# Antibody mutations against the Cas2 arginine strand

An arginine on a strand is the most distinctive residue of this site on CRISPR-associated endoribonuclease Cas2: it offers a binder positive charge and, beside it, exposed backbone. The binder is an antibody Fv, numbered sequentially along each chain. Every structure and every outcome here comes from computation; nothing has been measured.

Target sequence: MILISYDISDTKLRTKFMKYILRFGNRVQMSVYEIDNSSRVLKNIMADIENEFMPKFSEADSILIMNLSASSEVIRMGHAVHDESDLLIV

Starting design: VH: QVQLQQSGAELSKPGASVKMSCKASGYTFANSLMHWIKQRPGQGLEWIGYILPDDGVTEYNQNFKDKATLTADKSSSTAYMELSSLTSEDSAVYYCARLKLGTGYWGQGTTLTVSS VL: DIQLTQSPSSLAVSAGDNVTMSCKSSQSSPSFFSSDISLAWYQQKPGQSPKLLIYWASDRYSGVPDRFTGSGSGTDFTLTISRVQVEDLAIYYCHQQDDTYTFGGGTKLEIK

A model of the two together, with the target as the first chain:
């Protein structure tokens, strides 16, 4: 599983990136998306970030990509975002 | 298992509006794009637009921007498409579909017939 | 918008033949796929919804027989069906997601 988290200040660029990621993945929460783990998909996403998005970044903009193994544990906590999972409101 | 169940066939008159539905199951409806596609009899596939049900974000094919309105109801996992100002050119099969790369789930289609 | 042009518009072959059909895109450098185009191939049998065969130009969807092969890059893509079966009677559409969402006009495959 690949998780992508982003912090992009410009609203138009942020919306463009969100629409781009939704071609490959599903929304987990605001600015956090999951993508099926594939080396081809990851390679294409990294190239597109570098060529189409990063040239338009402000100083504080960033994208975090986490390539998680099948044994990795992802724990989701909260109420409003995870109506079909084993979530606890803390 | 992902399933997309569309509403039944529609018969409408020119100038009217119609609203058709697509009920989703087997995945988290709110978090994925729902696409709509038009197919006229004996013709190819034409993309209409999509909605992200979680926040209602939409994108439309420019040719459908004044024709189609996409909405979604997260509580019922149902996407809707409303077609306005119907003409005979709107007579077609309309599909809801998941077009996310690596997925291939389509509804069975809704046939719309517009006749005077 | 990226336009997809398919050829031929129709063809008829005998069962057991090999078949190749073409999809050409109007743009060689997609706006957000710097190495590959998001090209897909769909099969639509009479009276049925389209079914995904190939995505990323060459990756077979789950359950698709290996006699279906997608290839190509840039603007030129092909779908090859080895040893065509009677059940392959369908219209085949290419599809792209690099700039909006578009489908080709289709190639109708008939079995003599």
């Amino acid at each position: 599983m690949i998780l992508i988290s982003y912090d992009i200040s410009d609203t138009k660029l942020r919306t463009k990136f969100m629409k781009y990621i939704l071609r490959f993945g599903n929304r987990v929460q605001m600015s956090v998306y999951e993508i099926d783990n594939s080396s081809r998909v990851l390679k294409n996403i990294m190239a597109d970030i570098e060529n189409e998005f990063m040239p338009k970044f402000s100083e504080a903009d960033s994208i975090l990509i986490m390539n998680l193994s099948a044994s990795s544990e992802v724990i989701r906590m909260g109420h409003a975002v995870h109506d079909e999972s084993d979530l606890l409101i803390v | 298992q992902v399933q997309l169940q569309q509403s039944g066939a529609e018969l409408s008159k020119p100038g009217a509006s119609v609203k058709m539905s697509c009920k989703a199951s087997g995945y988290t409806f709110a978090n994925s794009l729902m696409h709509w596609i038009k197919q006229r009899p004996g013709q190819g596939l034409e993309w209409i637009g999509y909605i992200l049900p979680d926040d209602g974000v939409t994108e439309y094919n420019q040719n459908f921007k004044d024709k189609a309105t996409l909405t979604a109801d997260k509580s019922s996992s149902t996407a809707y498409m409303e077609l306005s100002s119907l003409t005979s050119e709107d007579s077609a099969v309309y599909y809801c579909a998941r077009l996310k790369l690596g997925t291939g789930y389509w509804g069975q289609g809704t046939t719309l017939t517009v006749s005077s | 918008d990226i336009q997809l042009t398919q050829s031929p518009s129709s063809l008829a072959v005998s069962a057991g033949d090999n078949v190749t059909m073409s999809c050409k895109s109007s743009q060689s450098s997609p706006s957000f796929f710097s190495s590959d185009i998001s090209l897909a191939w769909y099969q639509q049998k009479p009276g049925q919804s389209p079914k995904l065969l190939i995505y990323w130009a060459s990756d077979r969807y789950s359950g698709v027989p290996d006699r279906f092969t997608g290839s190509g890059s840039g603007t030129d893509f092909t779908l090859t069906i080895s040893r065509v079966q009677v059940e392959d009677l369908a219209i085949y559409y290419c599809h792209q997601q690099d700039d909006t969402y578009t489908f080709g006009g289709g190639t109708k495959l008939e079995i003599k």

The arginine is target R27. In the starting model, VH N31 hydrogen bonds to it and VH D54 forms a salt bridge with it. Nearby, VH L33 and L52 pack on target L22, while VL W56 covers F24, R40, V41 and N44.

## VH L99->Q with VL F33->A

This candidate mutates CDR-H3 and CDR-L1, and it outperforms the start in silico, becoming the running best with both mutations. L99 has no steady contact, whereas the Q99 side chain hydrogen bonds to the backbone of target R23. A33 keeps the backbone hydrogen bond that F33 makes to D48. The polar glutamine probably suits exposed backbone better than leucine, but the pose also shifts, and the two mutations are not separated.

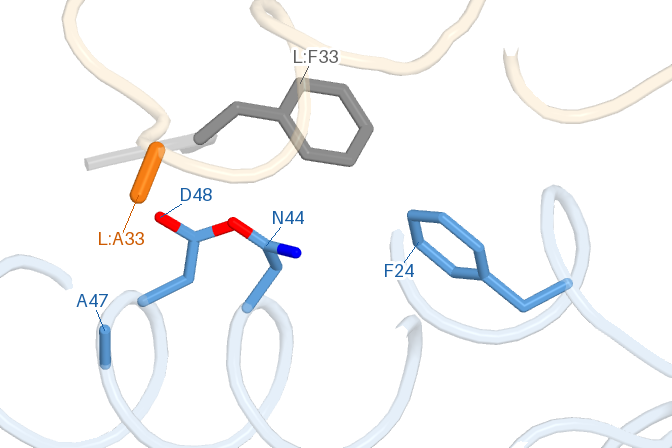
VL F33->A near target F24, N44, A47 and D48, with the old side chain gray, the new one orange and the target blue. These views use one predicted model apiece and draw its polar contacts as dashes; some don't hold up in repeat predictions, and the text doesn't count them.

## VH Q99->L with VL S31->G, A33->L and D36->N

Reversing Q99 alongside three CDR-L1 mutations gives a candidate that underperforms in silico, so the running best stands. L99 loses the bond to R23's backbone. L33 packs on E52 but gives up its backbone bond to D48, while N36 gains a hydrogen bond to N44 and G31 touches nothing steadily. Leucine's greasy side chain is probably a poor partner for charged E52, though the pose shifts again and blame cannot be assigned.

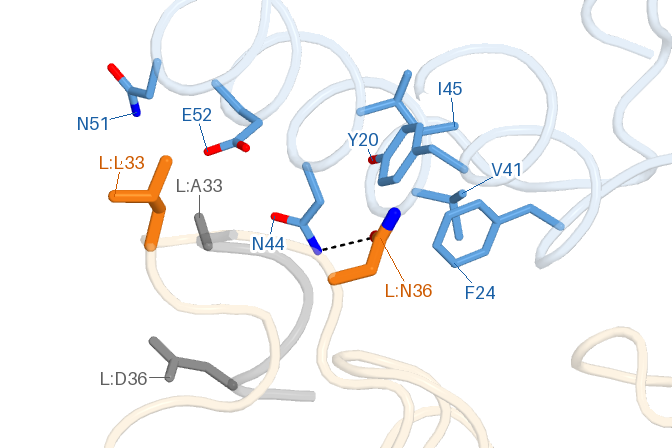
VL A33->L and D36->N near target Y20, F24, V41, N44, I45, N51 and E52, with the old binder laid onto the new pose.

## VH Q99->L with K100->L

With two leucines side by side in CDR-H3, the candidate is far less likely to bind, by the model, and is dropped. K100 had hydrogen bonded to N26 and paired its charge with D36; L100 packs on F24 and G25 instead. Q99's bond to R23 also goes, as does the salt bridge from VH E59 to K19. Leucine cannot replace lysine's charge, a likely part of this large loss.

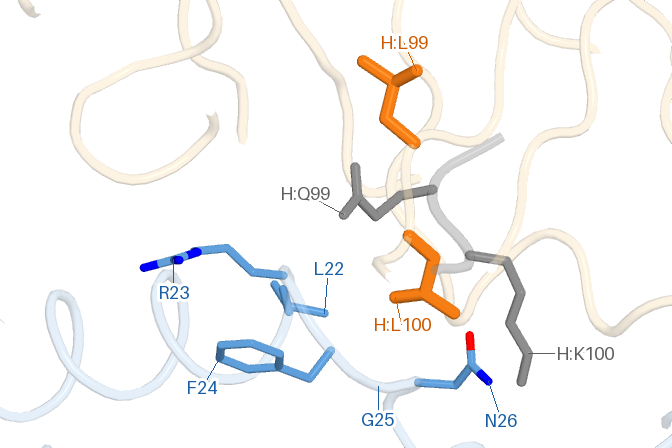
VH K100->L and Q99->L near target L22, R23, F24, G25 and N26, with the old binder laid onto the new pose.

## VH L101->Y with VL P30->S, S35->N and D98->V

Predicted affinity increases for this candidate, and all four mutations enter the running best. In CDR-H3, L101 packs on D36; Y101 packs on both I35 and D36 and adds a side-chain hydrogen bond to D36's backbone. In CDR-L1, N35 gains a hydrogen bond to R23, while S30 remains without steady contact. V98, in CDR-L3, only grazes R23, as D98 did. Tyrosine's mix of aromatic surface and polar hydroxyl plausibly helps, but the four mutations share the credit.

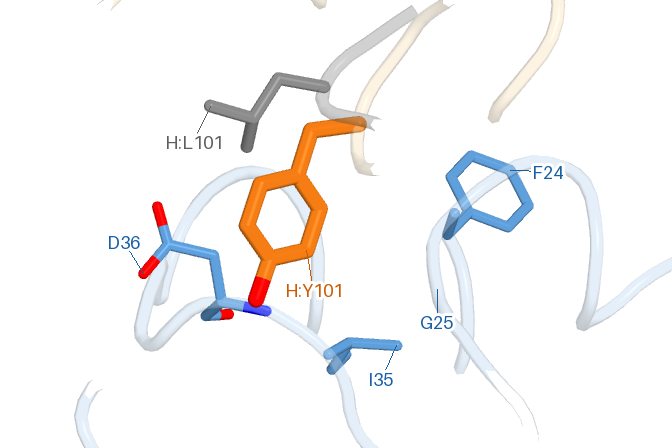
VH L101->Y near target F24, G25, I35 and D36.

## VH L52->M with K100->Y

Mutating CDR-H2 and CDR-H3 together yields a candidate that is less likely to bind, by the model; the running best is unchanged. M52 packs on L22 and R27, where L52 made only light contact. Y100 trades a salt bridge with D83 for packing on N26 and a hydrogen bond to E84's backbone. Elsewhere, V57 leaves M18 and E59 leaves K19. Tyrosine lacks lysine's charge, which may matter, but the pair leaves this open.

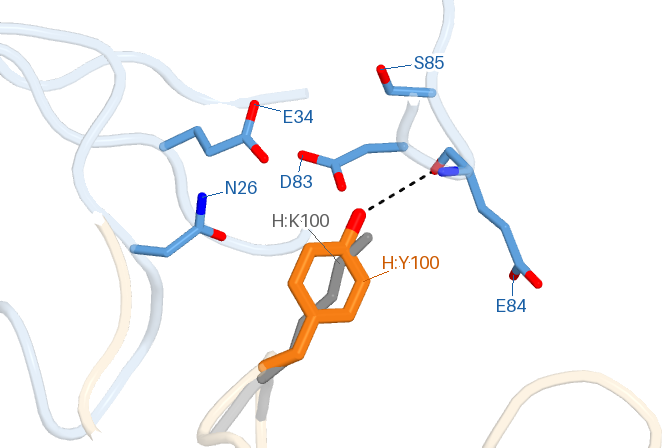
VH K100->Y near target N26, E34, D83, E84 and S85.

## VH G104->D with VL D36->S

This candidate outperforms the running best in silico and replaces it, carrying both mutations forward. The contacts explain little: D104, in CDR-H3, touches nothing steadily, and S36, in CDR-L1, merely brushes N44. Around them, VH V2 and Y27 now pack on E84 and K100 pairs with G25 through backbone, while VL N35 and S38 lose hydrogen bonds to R23.

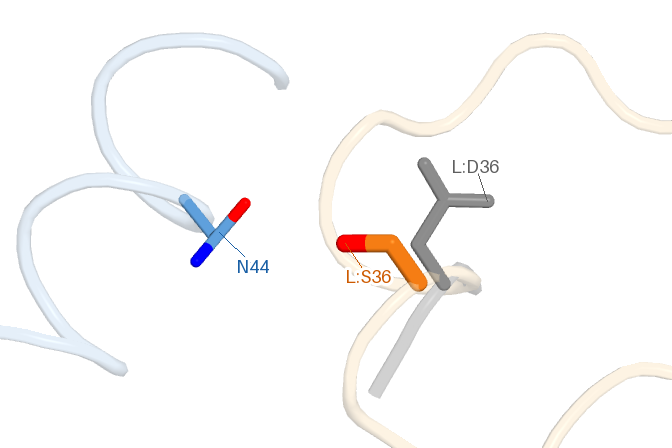
VL D36->S near target N44.

## VH V57->S with K100->Y

Predicted affinity decreases here, and neither mutation is kept. In CDR-H2, V57 packs on M18 and K19, but S57 only grazes K19. In CDR-H3, Y100 retains packing on N26 and hydrogen bonds to E34, yet loses K100's salt bridge with E34 and backbone pairing with G25. Small, polar serine probably offers M18 too little hydrophobic surface, though the mutations were made together.

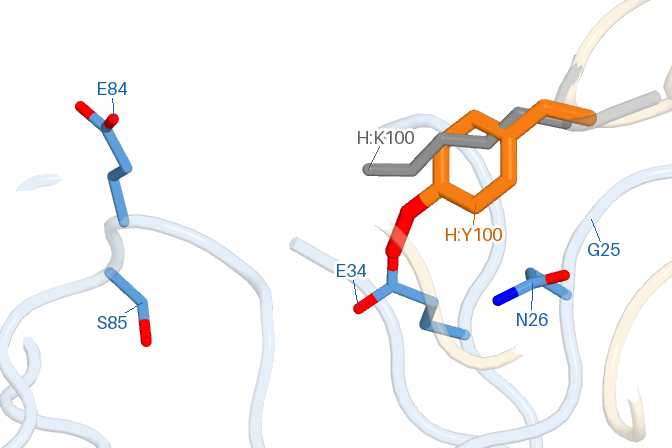
VH K100->Y near target G25, N26, E34, E84 and S85.

## VH K100->Q with VL S38->V

Glutamine at the same CDR-H3 position, joined by a CDR-L1 valine, makes a candidate that underperforms in silico; the running best holds. Q100 makes only loose contact with F24, G25, N26 and E34. V38 does pack on F24, where S38 barely reached. Being uncharged, glutamine cannot keep the salt bridge with E34, and that loss may outweigh the valine's gain.

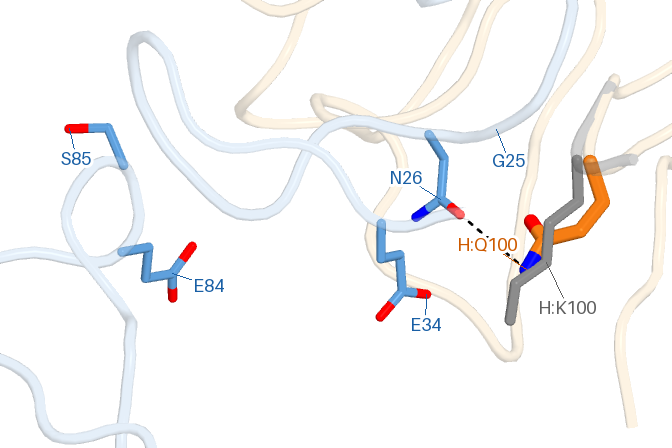
VH K100->Q near target G25, N26, E34, E84 and S85.

## VH L33->Y with VL Y101->L

The candidate with these CDR-H1 and CDR-L3 mutations is less likely to bind, by the model, and is set aside. Y33 still packs on L22 and even adds a hydrogen bond to K19's backbone. L101 loses a faint contact with R23, VL D99 loses its salt bridge there, and VH E59 leaves K19. Tyrosine's extra size may fit less comfortably than leucine, but the contacts do not settle it.

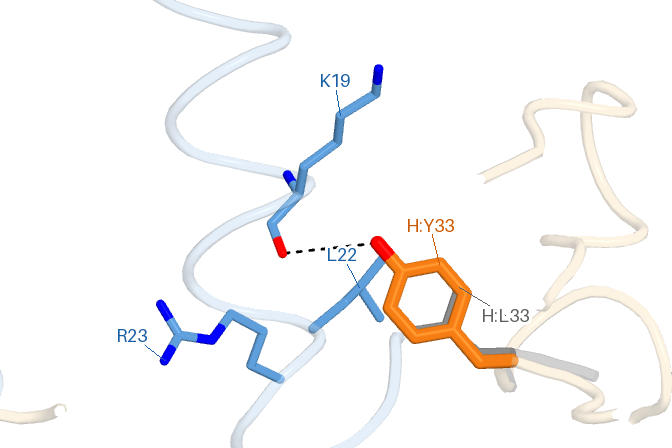
VH L33->Y near target K19, L22 and R23.

## VH L33->I with Y50->F

Subtler changes in CDR-H1 and CDR-H2 also see predicted affinity decrease, leaving the running best as it was. I33 packs on L22 just as L33 does. F50 gives up Y50's light touch on K19, and Q99 loses its hydrogen bond to R23's backbone. Phenylalanine lacks tyrosine's polar hydroxyl, which may contribute, though the change in contacts is small.

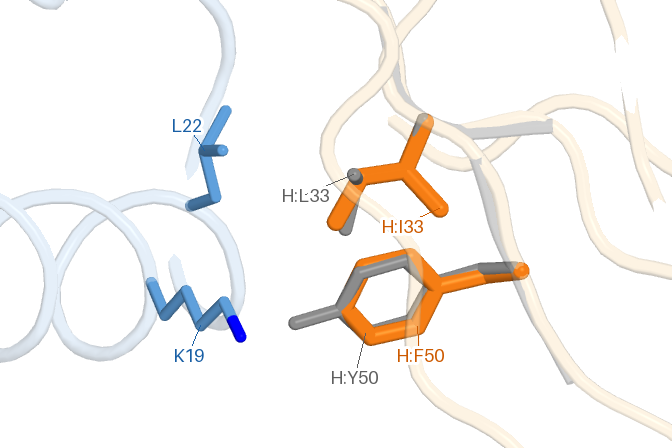
VH L33->I and Y50->F near target K19 and L22.

## VH L52->P with VL A33->F, S36->R and Y55->G

This candidate underperforms in silico by a wide margin, and none of its mutations survives. The model cannot place the complex reliably, so there are no new contacts to interpret. At stake were L52's packing on L22, A33's backbone bond to D48, S36's faint touch on N44 and a hydrogen bond from Y55, a framework residue, to D36. Proline's rigidity in CDR-H2 may be one cause, but four mutations cannot be told apart.

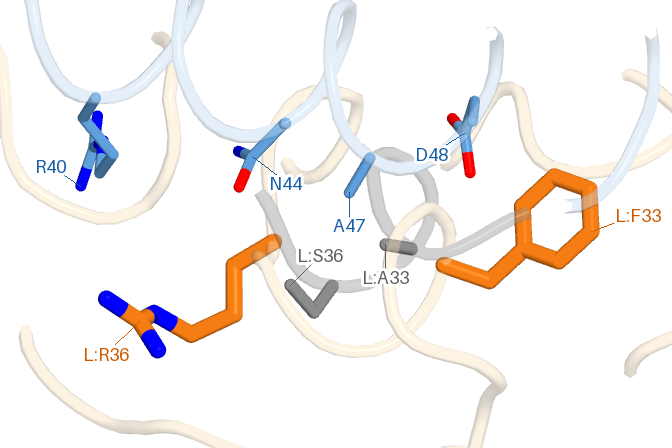
VL A33->F and S36->R near target R40, N44, A47 and D48.

## VH N31->L with VL S34->D

Changing these CDR-H1 and CDR-L1 residues makes the candidate less likely to bind, by the model; both originals stay. L31 keeps its backbone pairing with R27 and packs on R27 and V28, but N31's side-chain hydrogen bonds disappear. D34 loses S34's bonds to Y20 and D48, packing on N44 instead. A negative side chain near D48 is probably unwelcome, though N31's loss may count equally.

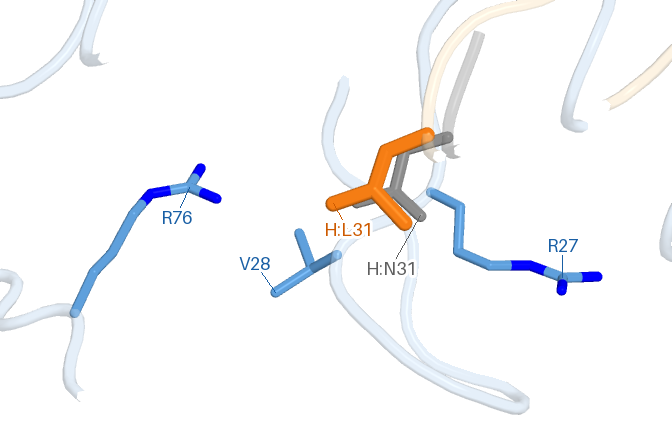
VH N31->L near target R27, V28 and R76.

## VH T28->N with VL D99->K

Predicted affinity is essentially unchanged, so this candidate does not displace the running best. In CDR-H1, T28 lightly touches A80, V81 and H82; N28 lightly touches R76 and A80. In CDR-L3, K99 loses D99's salt bridge with R23, as expected between two positive charges. New hydrogen bonds to R23 from VL S34, N35 and S38 may compensate.

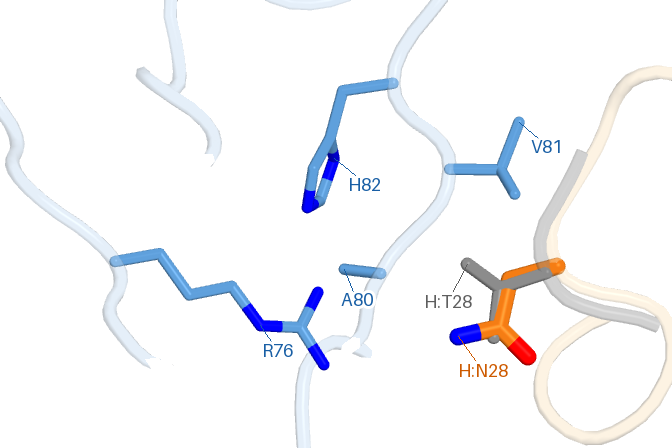
VH T28->N near target R76, A80, V81 and H82.

## VH D54->E and K100->Y with VL L39->M and Y55->L

This candidate outperforms the running best in silico and takes its place with all four mutations. E54 still packs on R27 but no longer forms D54's salt bridge. Y100 packs on N26 and E84 and hydrogen bonds to E34, replacing K100's salt bridge there. M39 has no steady contact, and L55 loses Y55's bond to D36. VL S34, N35 and S38 all gain hydrogen bonds to R23. Y100's combined packing and polar contact may help, but it fared worse in two other pairings, so its value seems to depend on its companions.

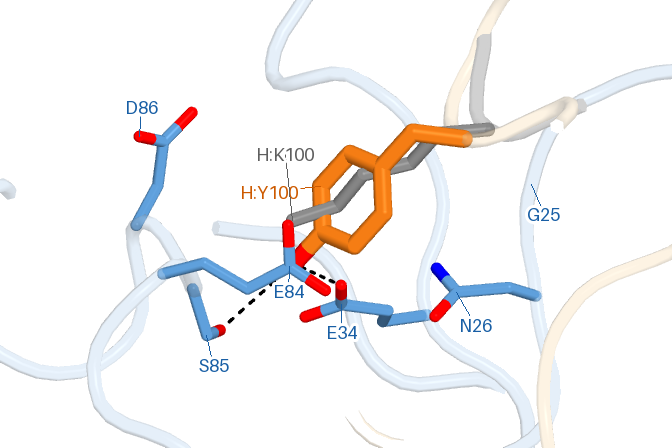
VH K100->Y near target G25, N26, E34, E84, S85 and D86.

## VH G26->L and E54->W with VL F32->Q and S58->W

These four mutations neither raise nor lower predicted affinity appreciably, and the running best remains. L26 loses G26's slight contact with H82 and E84. W54 still packs on R27. Q32 gives up F53 but hydrogen bonds to R23 and E52, and W58 packs on R40 where S58 hydrogen bonds to it. Polar and packing contacts seem to trade off evenly, at least as a group.

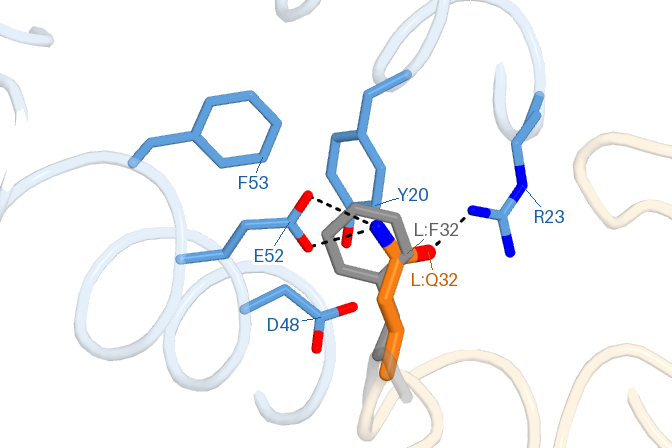
VL F32->Q near target Y20, R23, D48, E52 and F53.

## VH Y50->V with VL S34->I

Predicted affinity decreases for this candidate, which is not adopted. V50 loses Y50's light contact with K19. I34 packs on Y20, F24, V41 and N44 and keeps its backbone bond to D48, but S34's side-chain hydrogen bonds to Y20, R23 and D48 vanish. Isoleucine has no polar side-chain group to make them, a likely cost, though Y50 changed too.

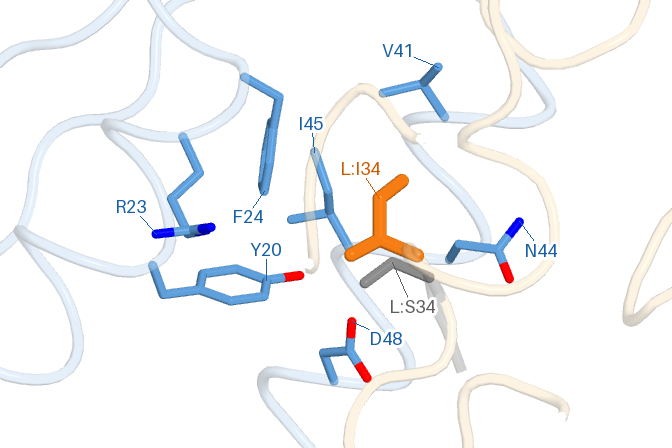
VL S34->I near target Y20, R23, F24, V41, N44, I45 and D48.

## The overall best

The best design overall is the candidate that brought in VH E54 and Y100 with VL M39 and L55, on top of the mutations already carried forward. By the model, it is far more likely to bind than the start.

Final design: VH: QVQLQQSGAELSKPGASVKMSCKASGYTFANSLMHWIKQRPGQGLEWIGYILPEDGVTEYNQNFKDKATLTADKSSSTAYMELSSLTSEDSAVYYCARQYYGTDYWGQGTTLTVSS VL: DIQLTQSPSSLAVSAGDNVTMSCKSSQSSSSFASNSISMAWYQQKPGQSPKLLILWASDRYSGVPDRFTGSGSGTDFTLTISRVQVEDLAIYYCHQQVDTYTFGGGTKLEIK

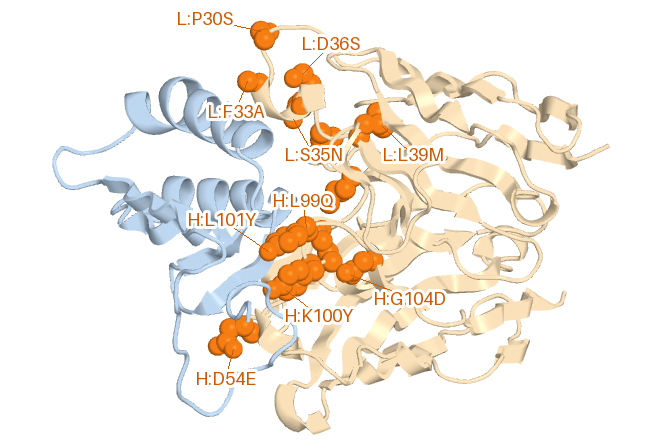
The whole final complex, with the target pale blue, the binder pale orange and side chains that differ from the start as orange spheres.

## What this target wants from a binder

The predictions favor a mixed interface. Around R27, VH N31 does best as a polar residue, while position 54 tolerates D, E or W in the combinations tried. Against L22 and M18, VH L33, L52 and V57 favor keeping their hydrophobic side chains; every replacement tried there scores lower, always alongside another mutation.

In CDR-H3, Q99 suits the exposed backbone of L22 and R23, and both returns to leucine fare worse. Y101 suits I35 and D36. Position 100 needs polar reach towards N26 and E34: leucine and glutamine disappoint, while tyrosine succeeds only in one combination.

On the light chain, a small residue at 33 and serine at 34 are favored beside D48, with polar N35 and S38 near R23. The designs to avoid, on this evidence, put bulk at VL 33, acid or grease at VL 34, or proline at VH 52. Since every candidate combined mutations, these remain leanings, best tested one at a time.